The target is a bacterial rhodanese domain-containing protein.

Target sequence: MSEPEIEAKAILEVKDKLSNVVPTPPDQQPVSNPEALKKRLEWGEPGLTIADARDRDSFNNERIVGAVPIDSPETLERLMNSLSTSREIYIYGDTDAQAQEAIDKFVSAGFESVSLLQGGLDAWKAISGSTEGRIS

Starting minibinder sequence: SEEEEIKRALERAARESLRFMRKLLDELDKNGDYEIIYHQLKLQKQAMKELFEKLGNKIPSDPKLVKKLEKVIEEYDEEIKKVKEKLAQ

In silico complex, binder last:
């Protein structure tokens, strides 16, 4: 089965040009608080993926804007097969331990830039991060 | 000037964002995974909105530039709608 690949360089070319105008946020760290992710989004980083390791009902109810569900082994495998291993990924769950479990699978599959988003959706909402879902 | 540099950066960001969106769609569309595409488009749209607001607040309002930036957001919305309809199938 061929693995589709999305070149992070092509997505990030606009970011490189903008870095000459405004300071860029710090690079991704293995563990990130919600403020760090929000700052990177505010600089227009188009090559980020946010993955939600919670169950499907929780995901459908409310999630970080643009989060992709990895609520099952099948959805997790589909995401890993769709992304370049160089893609920068943030993972959150109901607990940090749940998110770490998913992170370990991405790292084992060769992903180079995977970060734990500390405190998940609740922490994101506490800093007024944008959400979407059935609950507006 | 700094104002002129920011304006040029916003205009480049507008054009480059649409190019990157089309490349993302082409690459992800190979697998037909519309759920991943749908959510990635929404994240990219959100990131572009936040960037446009951040840089736009640093310069005087320019209606011509504002229309270009709004057009980018509309293009994202159009593609998001198409993918959402496919997911509802």
């Amino acid at each position: 089965m061929s693995e589709p690949e999305i070149e992070a360089k092509a997505i990030l070319e606009v970011k490189d040009k903008l870095s000459n105008v405004v300071p860029t946020p710090p690079d991704q760290q293995p563990v990130s608080n919600p403020e760090a992710l929000k700052k990177r989004l505010e600089w227009g980083e188009p090559g980020l993926t946010i993955a939600d390791a919670r169950d499907r009902d929780s995901f459908n109810n409310e999630r970080i804007v643009g989060a992709v569900p990895i609520d099952s082994p099948e959805t997790l495998e589909r995401l890993m097969n769709s992304l370049s291993t160089s893609r920068e990924i943030y993972i959150y769950g109901d607990t940090d331990a749940q998110a770490q479990e998913a992170i370990d699978k991405f790292v084992s599959a060769g992903f180079e830039s995977v970060s734990l988003l500390q405190g998940g959706l609740d922490a994101w909402k506490a800093i007024s991060g944008s959400t979407e879902g059935r609950i507006s | 000037s700094e104002e002129e540099e920011i304006k040029r950066a916003l205009e480049r960001a507008a054009r480059e964002s649409l190019r990157f969106m089309r490349k993302l769609l082409d690459e992800l569309d190979k697998n037909g995974d519309y759920e991943i595409i749908y959510h990635q488009l929404k994240l990219q749209k959100q990131a572009m909105k936040e960037l446009f607001e951040k840089l736009g607040n640093k310069i005087p309002s320019d209606p011509k530039l504002v229309k270009k930036l709004e057009k980018v957001i509309e293009e994202y919305d159009e593609e998001i709608k198409k993918v959402k309809e496919k997911l509802a199938q």

All structures and binding effects here are model predictions, not experimental findings.

Problem: The starting design is our template until a variant beats it. Take I6F, L43S and K54Q. Binder Ile6 grazes target Val21, Leu43 nestles among target Leu41, Leu48, Ile50 and Gly66, and Lys54 leans on target Trp43. Does this variant hold on more tightly?

Solution: Seemingly not; its predicted grip loosens greatly. No reliable pose emerges. Serine probably leaves the hydrophobic pocket unfilled, though no substitution is tested alone.

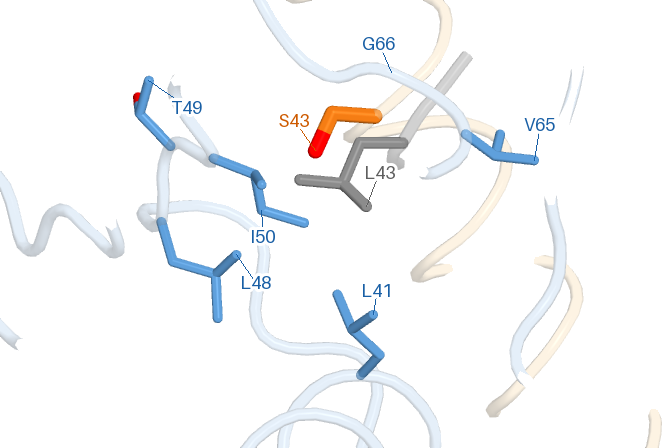
L43S, with the old side chain gray, the new one orange, and target residues including Leu41, Leu48 and Ile50 blue. These views use one predicted model apiece and draw its polar contacts as dashes; the description keeps to bonds found in a majority of the models.

Problem: In the binder's first helix, Ala13 and Phe20 lack steady contacts, and Glu27 brushes target Pro4. How does binding shift, if at all, with A13M, F20Y and E27M?

Solution: Predicted binding shifts upward, and this becomes the template. Met13 lies against target Ile11, Val14 and Lys15, and Met27 against target Pro4. Tyr20 touches target Pro4, Glu7 and Pro46, hydrogen bonding to Arg87 and the Pro46 backbone. Together they likely broaden the interface.

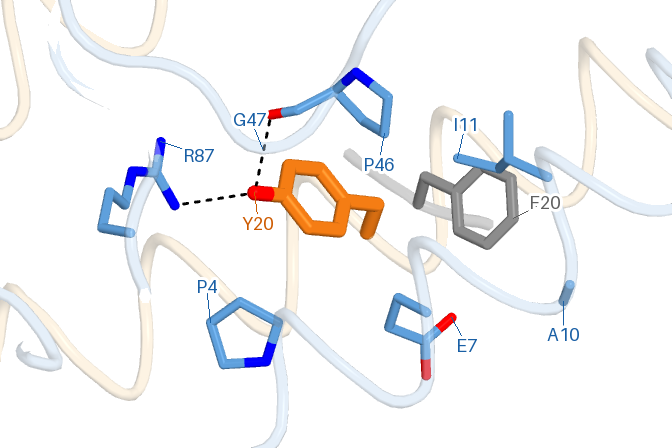
F20Y near target Pro4, Glu7, Pro46 and Arg87.

Problem: Binder Glu16 sits near like-charged target Glu7, and Leu28 touches target Ser82. Claim: E16Y with L28V binds about as well as the template. True or false?

Solution: False; it is predicted to bind far worse. Tyr16 covers target Ala10, Ile11 and Val14, but the shorter Val28 loses contact and binder Tyr20 stops packing against target Pro46. These losses may outweigh the gain.

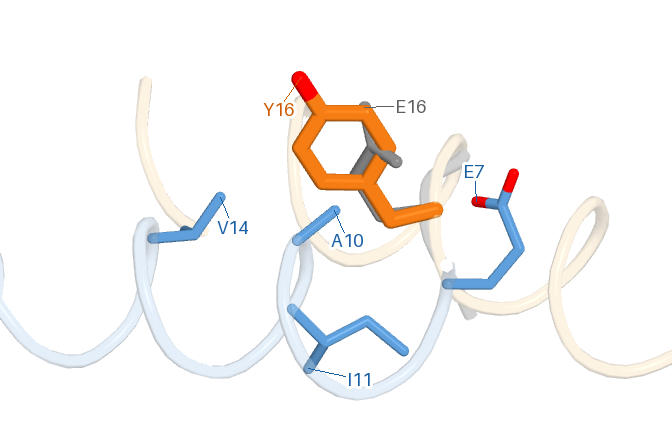
E16Y near target Glu7, Ala10, Ile11 and Val14.

Problem: In the binder's second helix, Glu35 forms a salt bridge with target Arg56, His39 meets target Phe59, Ala67 and Val68, and Leu43 fills its pocket. Do E35D, H39R and L43I hurt binding?

Solution: Yes, predicted binding suffers badly. Asp35 loses contact, Arg39 approaches positively charged target Arg63, and Ile43 retains only target Gly66. Short reach, repulsion and altered branching could all contribute.

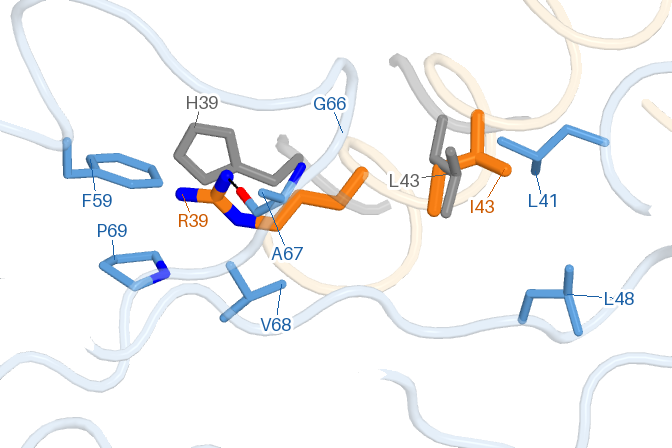
H39R and L43I amid target Leu41, Phe59, Gly66 and Val68.

Problem: Binder Glu16 neighbors target Glu7, Lys23 pairs with target Glu3, and Lys58 touches target Val21. Do E16F, K23E and K58Y sacrifice binding strength?

Solution: No, predicted strength is roughly preserved, and the template stays. Phe16 gains target Ala10 and Ile11, Tyr58 keeps target Val21, and Glu23 disengages. New hydrophobic contact may offset the lost salt bridge.

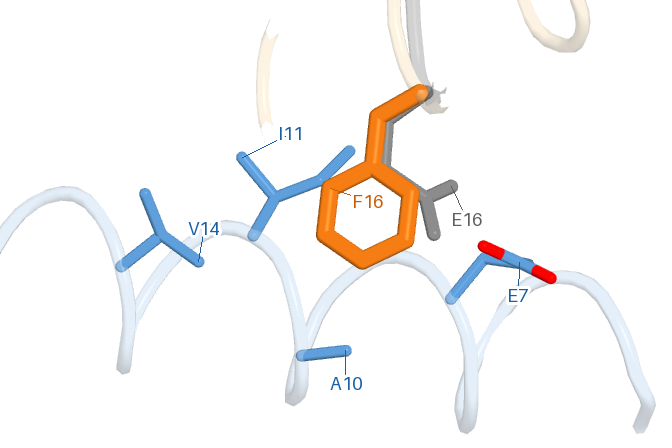
E16F beside target Ala10 and Ile11.

Problem: Binder Glu16 again sits by target Glu7, while Glu50 bridges to target Lys38 and rests against Glu42. Does the variant with E16H and E50D hold on more tightly?

Solution: Seemingly not; its modelled grip is far looser. His16 hydrogen bonds to target Glu7 and touches Ala10 and Ile11, but Asp50 loses the salt bridge, plausibly because aspartate is too short.

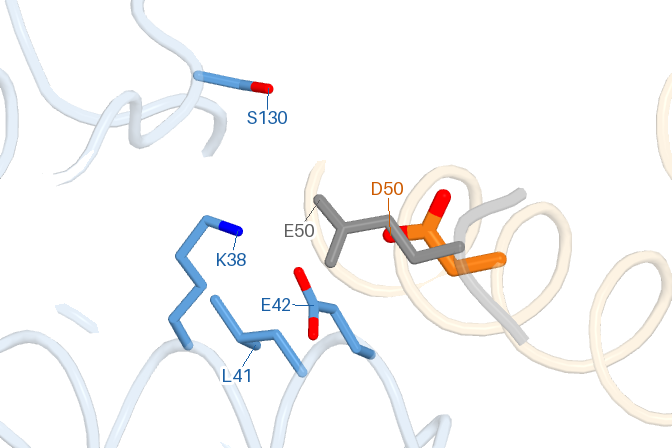
E50D near target Lys38 and Glu42.

Problem: Binder Glu35 pairs with target Arg56, Leu43 occupies the pocket, and Lys54 now pairs with target Glu42. Which way, if any, does binding move with E35N, L43P and K54E?

Solution: It is predicted to move sharply downward. The pose shifts and both pairings vanish, although Glu54 finds target Lys17. Pro43 still touches much of the pocket, but proline probably distorts the helix.

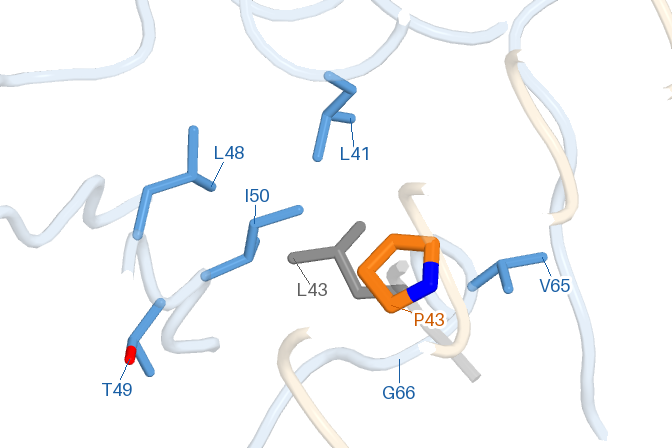
L43P among target Leu41, Leu48, Ile50 and Gly66.

Problem: Binder Ile36 rests on target Arg78 and Leu79, and Ala47 on target Leu41 and Gly44. Claim: I36M with A47H leaves binding about equal. True or false?

Solution: False; computed binding is far worse. There is no dependable pose to inspect, but histidine may be too bulky where alanine sits close to the target's backbone.

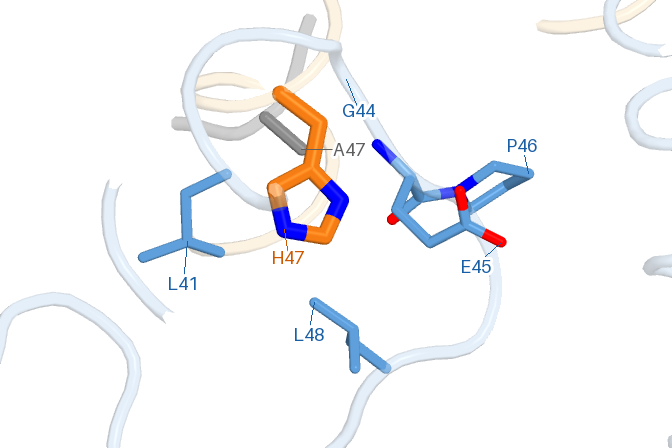
A47H beside target Leu41 and Gly44.

Problem: Binder Glu35 engages target Arg56 and Pro69, while Lys64, in the binder's third helix, has no steady partner. Do E35D and K64I hurt binding?

Solution: Yes, the predicted damage is large. Asp35 merely grazes target Arg78, and Ile64 stays off the interface. The missing salt bridge is the likeliest cause, though K64I could affect the fold.

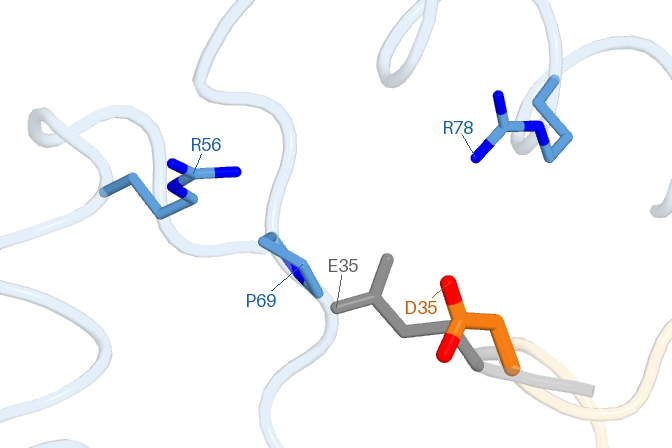
E35D near target Arg56, Pro69 and Arg78.

Problem: Binder Glu50 pairs with target Lys38 beside Glu42, and Lys58 touches target Val21. Do E50R and K58R give up strength?

Solution: Yes, predicted strength falls. Arg58 hydrogen bonds to the backbone of target Val21 and touches Val22, while Arg50 keeps only target Glu42. Losing the salt bridge may cost more than relieving the acid repulsion gains.

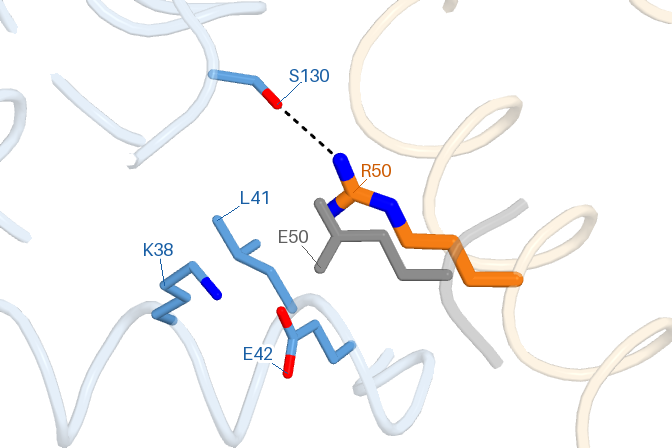
E50R near target Lys38 and Glu42.

Problem: Binder Glu2 skims target Val21, Leu43 fills the pocket, and Gln44 lies against target Pro46. Do E2Q, L43E and Q44S tighten the hold?

Solution: Seemingly not; the predicted hold weakens drastically. No convincing pose is found. Burying a charge in the hydrophobic pocket is the most plausible obstacle.

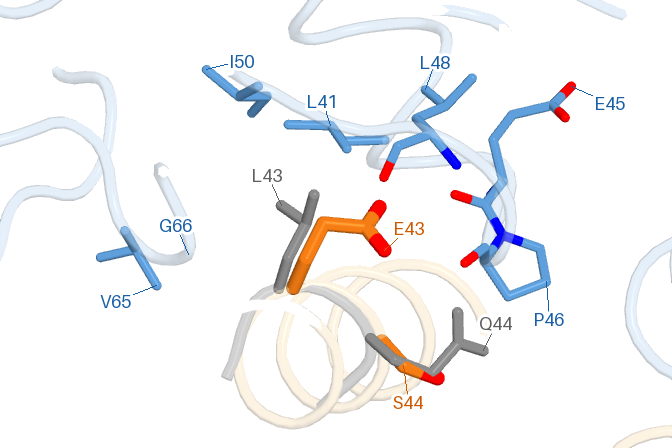
L43E and Q44S near target Leu41, Pro46, Leu48 and Ile50.

Problem: Binder Met13 spans target Ile11, Val14 and Lys15, and Lys23 contacts target Glu3 and Glu7. How does binding shift, if at all, with M13A and K23R?

Solution: It shifts downward in the prediction. Ala13 scarcely reaches target Val14, and Arg23 only brushes the two acids despite keeping its charge. Methionine's length and lysine's fit may both matter.

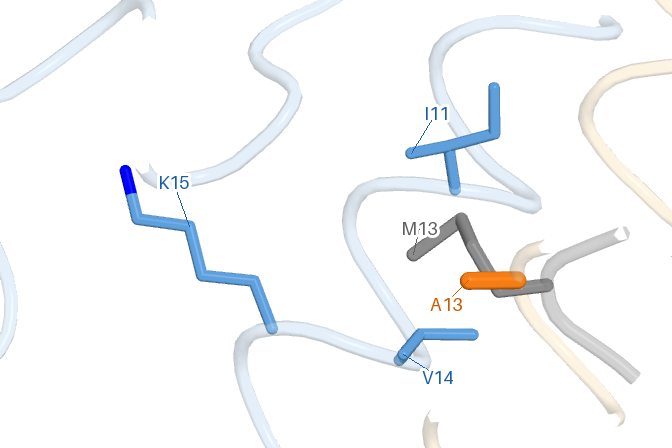
M13A facing target Ile11, Val14 and Lys15.

Problem: Binder Ile36 touches target Arg78 and Leu79, Glu50 pairs with target Lys38, and Leu51 covers target Trp43 and Gly44. Claim: I36L, E50L and L51Q together match the template. True or false?

Solution: False; expected binding is far weaker. Leu36 keeps only target Leu79, Leu50 touches target Leu41 and Glu42 without a salt bridge, and Gln51 puts a polar group in leucine's place. Each could contribute.

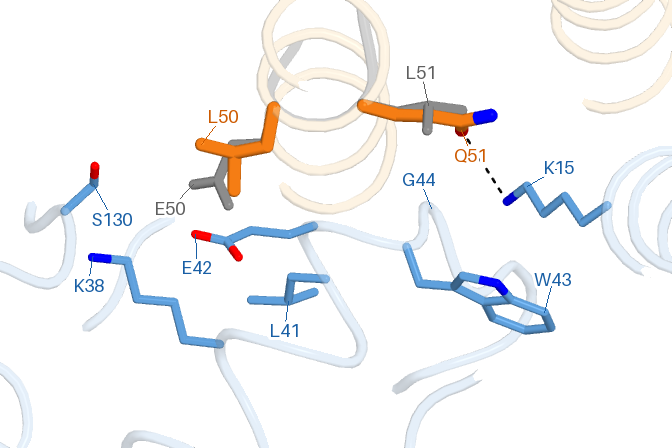
L51Q and E50L near target Lys38, Glu42 and Trp43.

Problem: Binder Met27 touches target Pro4, while Glu75, in the binder's third helix, has no steady contact. Do M27E and E75F hurt binding?

Solution: No, they are predicted to help, and this becomes the template. Neither new residue steadily touches the target. Binder Glu16 no longer crowds target Glu7, but favorable contacts disappear too, so the contacts do not clearly explain the gain.

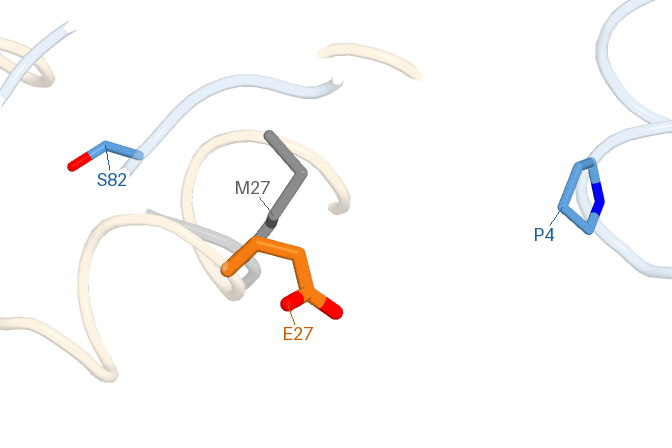
M27E with target Pro4 and Ser82.

Problem: Binder Gln40 hydrogen bonds to target Thr49 and the Leu48 backbone, while binder Lys54 touches target Val22 and pairs with Glu42. Do Q40A and K54E sacrifice strength?

Solution: Yes, much predicted strength is lost. Ala40 makes no steady contact, and Glu54 faces target Glu42. Lost hydrogen bonds and new repulsion probably combine.

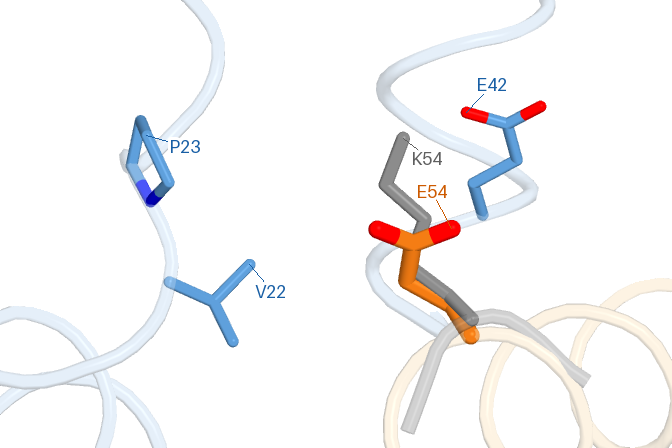
K54E near target Val22 and Glu42.

Problem: Binder Gln46 touches target Val65 and hydrogen bonds to Ser130, while Leu51 covers target Glu42, Trp43 and Gly44. Does the variant with Q46D and L51G hold on more tightly?

Solution: Seemingly not; its computed grip is much weaker. Asp46 keeps both partners, but Gly51 hardly reaches target Glu42. Glycine likely costs both packing and helix stability.

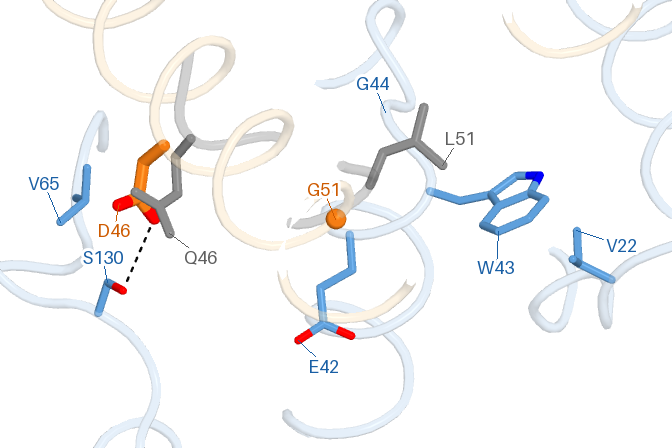
Q46D and L51G near target Glu42, Trp43, Val65 and Ser130.

The best design carries A13M, F20Y and E75F, with position 27 restored to glutamate, and is predicted to bind far better than the start.

Final sequence: SEEEEIKRALERMARESLRYMRKLLDELDKNGDYEIIYHQLKLQKQAMKELFEKLGNKIPSDPKLVKKLEKVIEFYDEEIKKVKEKLAQ

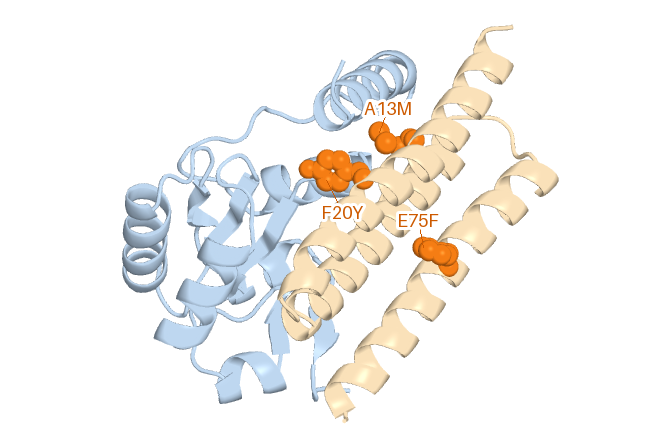
The final complex, with the target pale blue, the binder pale orange, and side chains that differ from the start as orange spheres.

What, then, does this target want? Every round combines substitutions, so individual preferences are inferences. Along the binder's second helix, the predictions favor Leu43 in the hydrophobic pocket, a small Ala47, and nonpolar Ile36 and Leu51. Around these they favor hydrogen bonds from binder His39 and Gln40, and long charged side chains at Glu35, Glu50 and Lys54 to pair with target Arg56, Lys38 and Glu42, respectively. On the binder's first helix, they favor a long hydrophobic Met13 and a Tyr20 that meets the target loop around Pro46. Binder Phe75 accompanies a gain without an evident interface role.

The predictions disfavor serine, glutamate, proline or isoleucine at binder position 43, bulk at 47, glycine or glutamine at 51, and shortening, neutralizing or reversing the side chains that form those salt bridges.